Fitting a minibinder to a phage head-tail connector protein

The chemical problem at this site was one of mixed character. Tryptophans and small aliphatic residues on the target's helices lay beside loops bearing carboxylates and exposed backbone. A binder had to cover nonpolar surface while leaving the polar groups with partners, whether protein or water.

The target was the phage gp6-like head-tail connector protein from an unclassified Labrys, possibly just one domain of it: MRLSVVTPAVEPGITVDDAKKHLRVEHTEDDAYIAGLIEAAFVWIDAPDGWLGRAVREQGFEARFAGFCQRLGGYWVPWLSLPLRPVSAVTAVLYLDGSGNEQTLAPADYRFADTELRPAPGKSWPVTLDGPETVRVRFTAGYSEIPAPIRQAVLLLVGQWYVAREAVGKSDQAELPFAVSNLLSPYRVWTV

The starting point was a helical minibinder of 64 residues: MSRFERLREEARQAETPEETLAWAREALRRRQPPQDVAHLVLERWSALAKQGKLTNSPYAQYLQ

The predicted pose of the binder on its target:
């Protein structure tokens, strides 16, 4: 299974003005720097490969699977598990048919609940070409409103980096600060 | 060449905003200091913005 971003976040999740209020910065000379720090904080924690293992800012993704069935606990199951949550919508399901032609599965032919994409009642998965990445699922995931603990964690990272700006290139710190990881840990989804 | 300068050279190889973010995620996975990674993302995105390659970012208005 491979995951890619199809539609980057439209909203920043945390605005430069939000961060400036937290920092008590009243001038505009550092607006670009603060914007960069906010994005770097999300690079660290947000999907597709972030520390949390979930989507935070709402984005469009594509997950690619070797088929419509997967092995789970020693059994083959007729559903796909999407790799990020919370999912707000499955927007398209595409597949390569047995002749290698791309097809779009009709929305009425599938259902999504929890993290599982299944055939709709009375339907079955179509025949696909054998091979990797023959099924592509497009979906949106992330929060419509970022939970307050996650917002606070990002603000703490930005604040720490802003105050200690002169430490660039001089620090060996590679872990999330304890206060930050404590705020984030209830949201963390552990992956393999 | 210092560790920071090696990181900077890596970041400068990114030719798109998406490549810059991919580099940053890999650097963090290698446990490089997040503050250094953040600075280098900003530095590289600023360069890309000057080339007109960051116009669709929510932060493009801040990067001249």
């Amino acid at each position: 299974m491979r995951l890619s971003v199809v539609t980057p976040a439209v909203e920043p999740g945390i605005t430069v003005d939000d961060a400036k209020k937290h920092l008590r910065v009243e001038h505009t000379e550092d607006d670009a720097y603060i914007a960069g720090l906010i994005e770097a904080a999300f690079v660290w924690i947000d999907a597709p490969d972030g520390w949390l293992g979930r989507a935070v800012r709402e984005q469009g993704f594509e997950a690619r699977f070797a088929g419509f069935c997967q092995r789970l606990g020693g059994y083959w199951v007729p559903w796909l598990s999407l790799p990020l949550r919370p999912v707000s919508a499955v927007t398209a399901v595409l597949y390569l048919d047995g002749s290698g032609n791309e097809q779009t599965l009709a929305p009425a032919d599938y259902r999504f609940a929890d993290t599982e994409l299944r055939p709709a009642p009375g339907k079955s998965w179509p025949v696909t070409l054998d091979g990797p990445e023959t099924v592509r699922v497009r979906f949106t995931a992330g929060y419509s409103e970022i939970p307050a603990p996650i917002r606070q964690a990002v603000l703490l990272l930005v604040g720490q980096w802003y105050v200690a700006r002169e430490a660039v290139g001089k620090s060996d710190q590679a872990e999330l600060p304890f206060a930050v990881s404590n705020l984030l840990s209830p949201y963390r989804v552990w992956t393999v | 060449m210092s560790r920071f300068e090696r990181l900077r050279e890596e970041a400068r190889q990114a030719e798109t905003p998406e490549e810059t973010l991919a580099w940053a995620r890999e650097a963090l996975r290698r446990r490089q200091p997040p503050q250094d990674v953040a600075h280098l993302v900003l530095e590289r995105w600023s360069a890309l913005a000057k080339q007109g390659k960051l116009t669709n970012s929510p932060y493009a208005q801040y990067l001249q």

Every structure and outcome here was computed, so each statement about binding is a prediction and not a measurement. Each design was built on the best one so far, called the reference, and compared with it.

The first design carried L28F/Q35I. Leu28, in the binder's second helix, had rested against target Val43 and Trp44. Gln35, in its third, had touched target Trp161 and Val168 and hydrogen-bonded to the backbone of Trp161 and Ala164. The pair came out ahead in the prediction and became the reference. Phe28 reached target Ala40 as well, while Ile35 traded the hydrogen bonds for nonpolar contact with Trp161, Ala164 and Val168. Better hydrophobic coverage may explain the gain, though neither mutation could be credited alone.

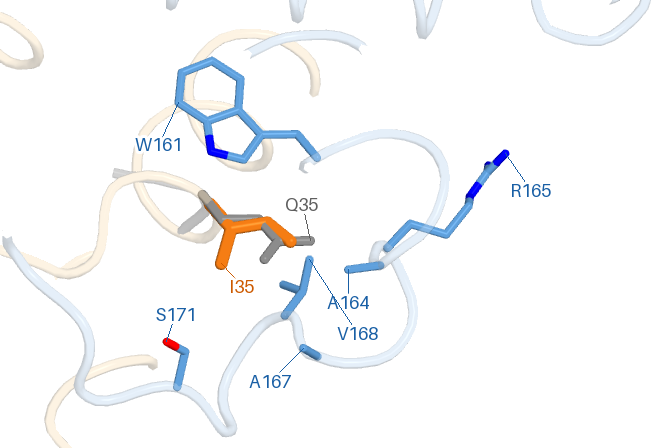
Q35I beside target Trp161, Ala164 and Val168, with the old side chain in gray, the new one in orange and the target's residues in blue. In every panel, a dashed line is a polar contact in that particular model; the discussion ignores those that don't recur across predictions.

P34M replaced the proline at the start of the binder's third helix, which had nestled against target Trp44, Trp161 and Ala174. This design ranked lower. Methionine kept those neighbors, added target Glu175 and Leu176, and made a backbone hydrogen bond with Gln173, but binder Phe28 lost target Ala40. Proline's compact ring, well suited to beginning a helix, was perhaps worth more than the extra reach.

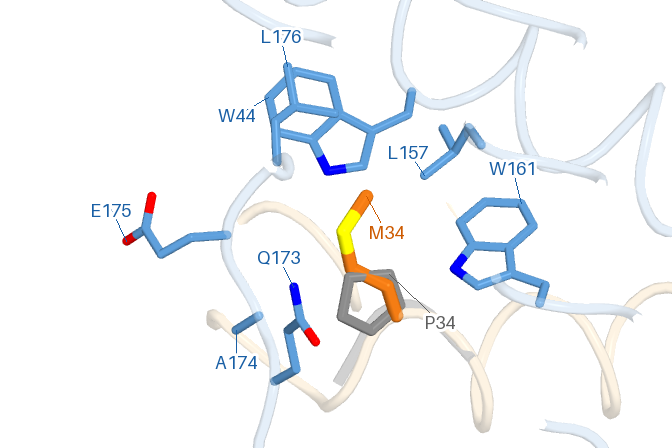
P34M among target Trp44, Trp161, Ala174, Glu175 and Leu176.

With F4Y, a hydroxyl was added to a ring in the binder's first helix that lay on target Val168 and Gly169. The ranking was essentially unchanged. Tyrosine covered the same residues, and its hydroxyl apparently found nothing useful to do.

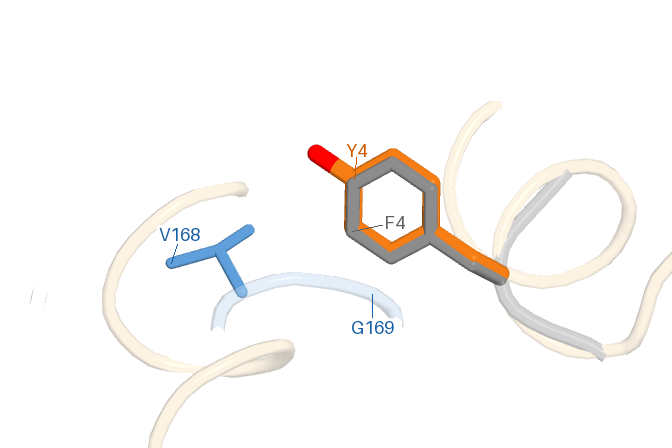
F4Y next to target Val168 and Gly169.

R25M/F28W altered the second helix, where binder Arg25 had touched target Val43 and Pro48, and Phe28 had covered Ala40, Val43 and Trp44. It came out far behind in the prediction. The model could not place the binder with confidence, so there were no new contacts to interpret. An oversized indole or the loss of arginine might have been responsible.

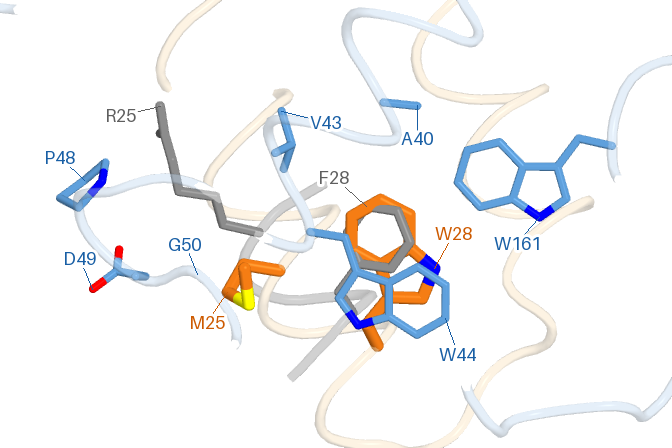
R25M/F28W with target Ala40, Val43, Trp44, Pro48 and Asp49.

P34Y put an aromatic ring in place of the proline that sat against target Trp44, Trp161 and Ala174. The result ranked below the reference. Tyrosine spread along the target loop to Pro177 and hydrogen-bonded to Gln160 and the Gln173 backbone, while binder Phe28 again lost target Ala40. As with methionine, a wider footprint seemed not to make up for proline's shape and rigidity.

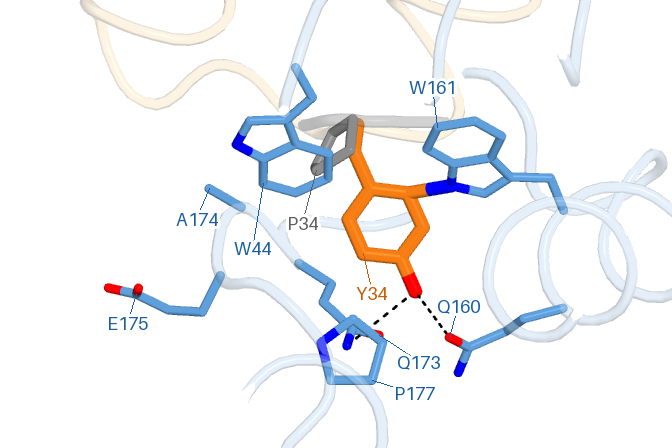
P34Y amid target Trp44, Gln160, Trp161, Gln173 and Pro177.

In R31H/A38P, the binder residues exchanged were a loop arginine, salt-bridged to target Glu175, and a third-helix alanine touching target Trp161. This combination came out behind. His31 held no stable contact, and although Pro38 touched target Leu37, Ala40 and Trp161, binder Pro34 slipped off both tryptophans. A proline within a helix removes a backbone hydrogen-bond donor and may have distorted it, but the lost salt bridge could not be excluded as a cause.

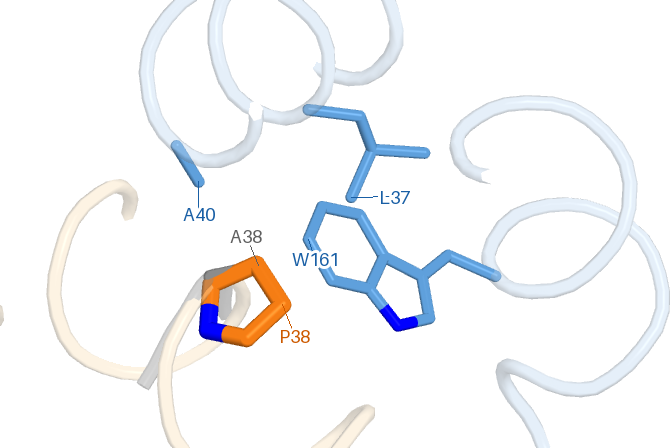
A38P near target Leu37, Ala40 and Trp161.

F28K put a flexible, charged chain where the binder's phenyl ring had covered target Ala40, Val43 and Trp44. It ranked far higher and took over as the reference, with Ile35 retained. Lys28 still lay against target Trp44 and now hydrogen-bonded to the backbone of Trp44 and Asp49, while binder Arg25 gained a salt bridge to Asp49. Lysine probably suited this boundary between helix and loop because its methylenes could cover a ring while its ammonium group reached backbone carbonyls, a combination leucine, phenylalanine and tryptophan cannot offer.

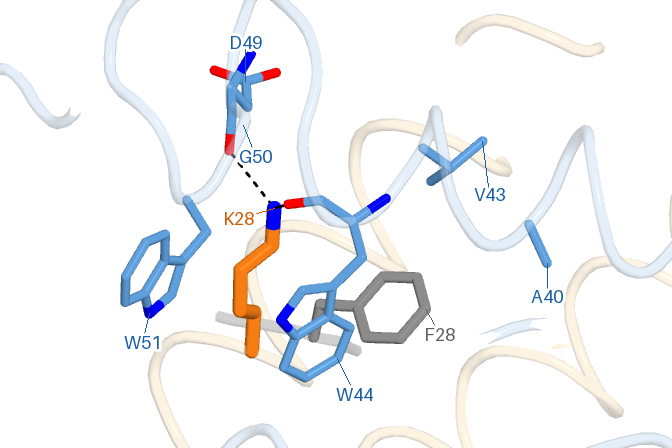
F28K with target Val43, Trp44, Asp49 and Gly50.

W45F shrank an aromatic residue in the binder's third helix that had leaned on target Glu39 and Val43. The design fell far behind in the prediction. Phenylalanine only grazed Glu39, and the interface rearranged. Binder Lys28 lost its hydrogen bond to the target Trp44 backbone, and Arg29 replaced Arg25 as the salt-bridge partner of target Asp49. The broad indole may have been holding the binder in register.

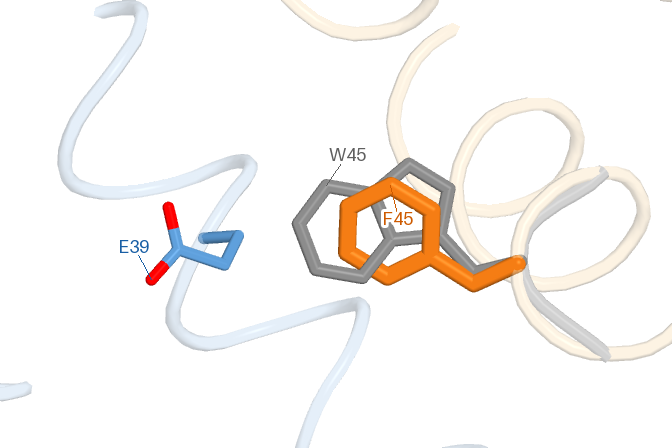
W45F beside target Glu39, with the old binder laid onto the new pose.

L42G removed a third-helix side chain that had pressed on target Tyr33, Gly36 and Leu37. It came out ahead, and the new reference carried Lys28, Ile35 and Gly42. Glycine merely brushed target Ala32, Tyr33 and Gly36. Elsewhere, binder Arg25 left target Asp49 and joined Lys28 against Val43, and binder Leu21 moved onto target Glu39. Glycine usually costs helix stability, but removing bulk here may have let the helices settle together more comfortably.

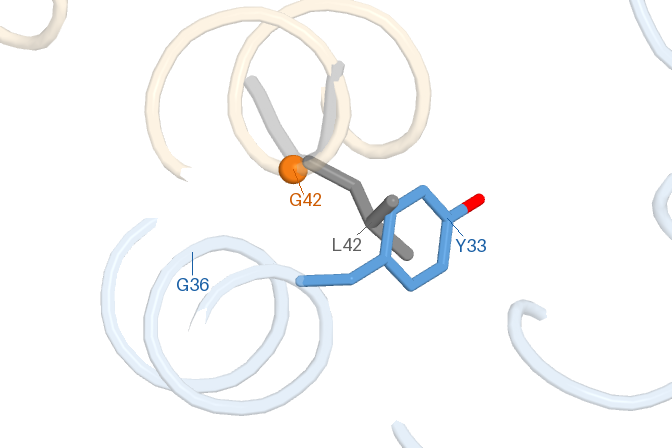
L42G facing target Tyr33 and Gly36, with the old binder laid onto the new pose.

I35E introduced a carboxylate where the binder's isoleucine had touched target Trp161, Ala164 and Ala167. It ranked about level, so isoleucine stayed. Glutamate made only glancing contacts, suggesting that nonpolar packing at this position mattered little in this reference.

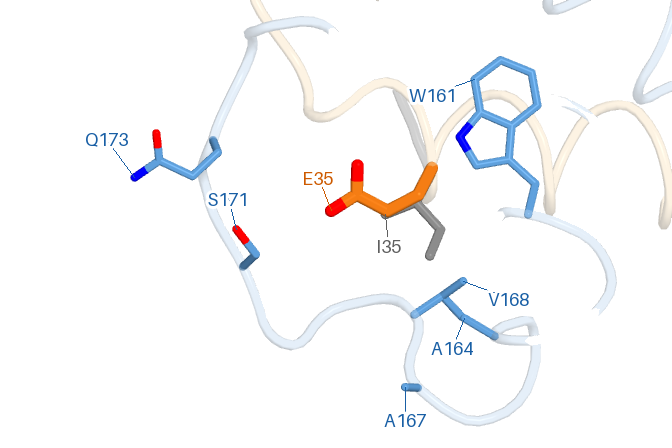
I35E near target Trp161, Ala164, Ala167 and Val168.

R31K/E43Y changed binder Arg31, which touched target Ala174 and paired with Glu175, and third-helix Glu43, which skimmed target Tyr33. The prediction put it neither ahead nor behind. Lys31 lacked the salt bridge, while Tyr43 settled against target Tyr33. The effects could have been small or could have cancelled.

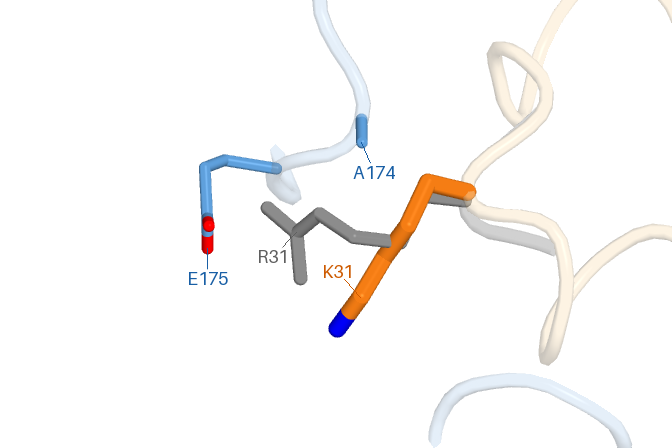
R31K alongside target Ala174 and Glu175.

P33A trimmed a binder loop residue that had rested on target Ser171 and Asp172. The design held roughly the same rank. Alanine kept only Ser171, so this proline seemed less important than its neighbor Pro34.

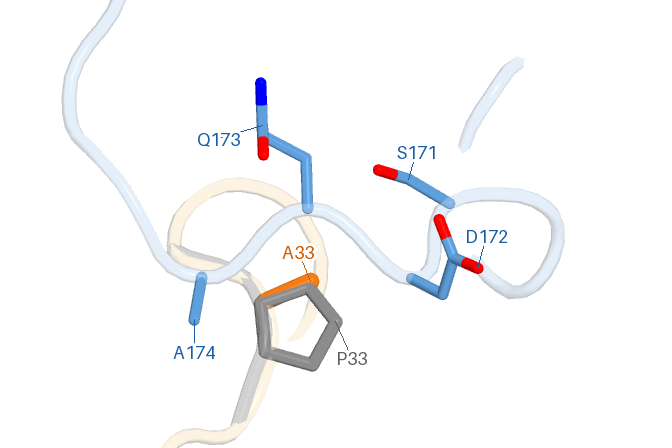
P33A by target Ser171 and Asp172.

N56F replaced a binder loop asparagine that had no persistent contact with the target. The ranking hardly moved. Phenylalanine found no steady partner either, and presumably had no surface to bury.

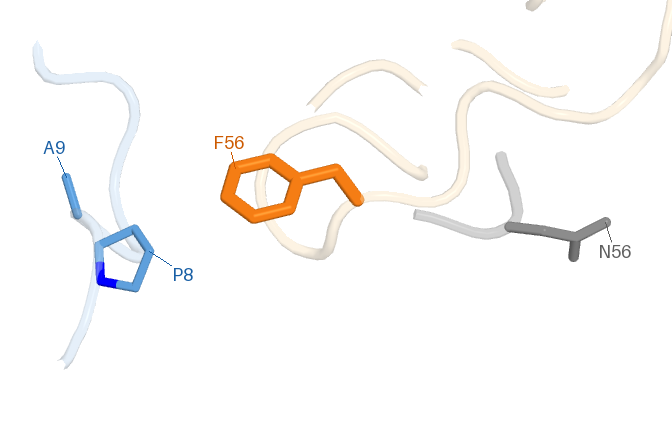
N56F with target Pro8 and Ala9, the old binder laid onto the new pose.

R31Y/Q32W placed aromatics in the binder loop, where Arg31 had engaged target Ala174 and Glu175, and Gln32 had lightly touched Trp44 and Ala174. It finished about even with the reference. Neither ring made more than slight contact, and the salt bridge disappeared. That ion pair again looked dispensable, perhaps because water competed for it.

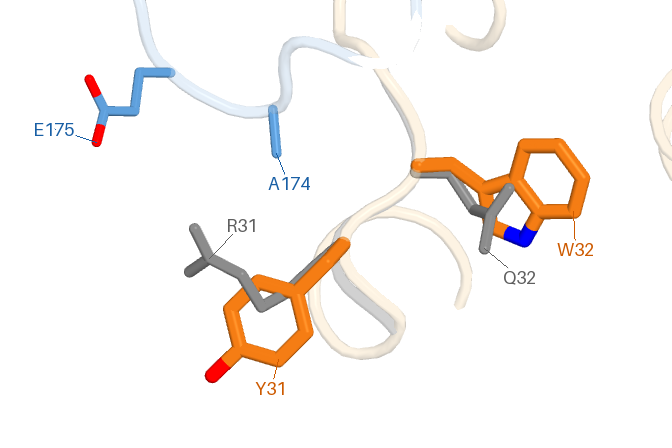
R31Y/Q32W next to target Ala174 and Glu175.

F4G stripped away the binder ring lying on target Val168 and Gly169. This design also ranked much the same. Glycine scarcely reached either residue, but binder Asp36 and Leu40 picked up contact with Val168 and may have compensated.

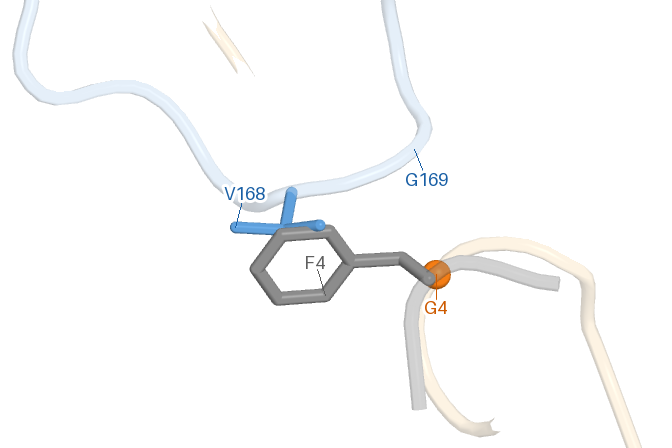
F4G beside target Val168 and Gly169.

The best design overall was the reference established by L42G. It differed from the start by L28K/Q35I/L42G, ranked far higher, and had a confidently predicted interface.

Its sequence was: MSRFERLREEARQAETPEETLAWAREAKRRRQPPIDVAHLVGERWSALAKQGKLTNSPYAQYLQ

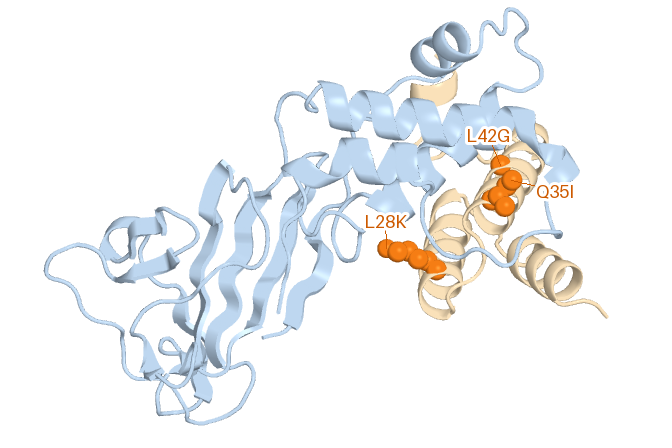
The whole final complex, with the target in pale blue, the binder in pale orange and the side chains that differ from the start as orange spheres.

What the predictions favored against this target was chemistry and size matched to each position. At binder position 28 they preferred lysine, which in the final model lay on target Val43 and Trp44, hydrogen-bonded to nearby backbone and formed a salt bridge with Asp49, as did binder Arg29. At position 45 they wanted the full tryptophan ring against the target helix around Glu39. At 34 they favored a compact proline against target Trp44 and Trp161, and at 42 glycine over leucine, facing target Tyr33 and Gly36.

Binder positions 4, 33, 35 and 56 tolerated the substitutions tried, as did 31, 32 and 43 in paired mutations. The predictions argued against larger residues at 34 and a smaller ring at 45, and also against R25M/F28W and R31H/A38P, although blame within those pairs remained unresolved. Touching more of the target did not by itself make a design rank higher.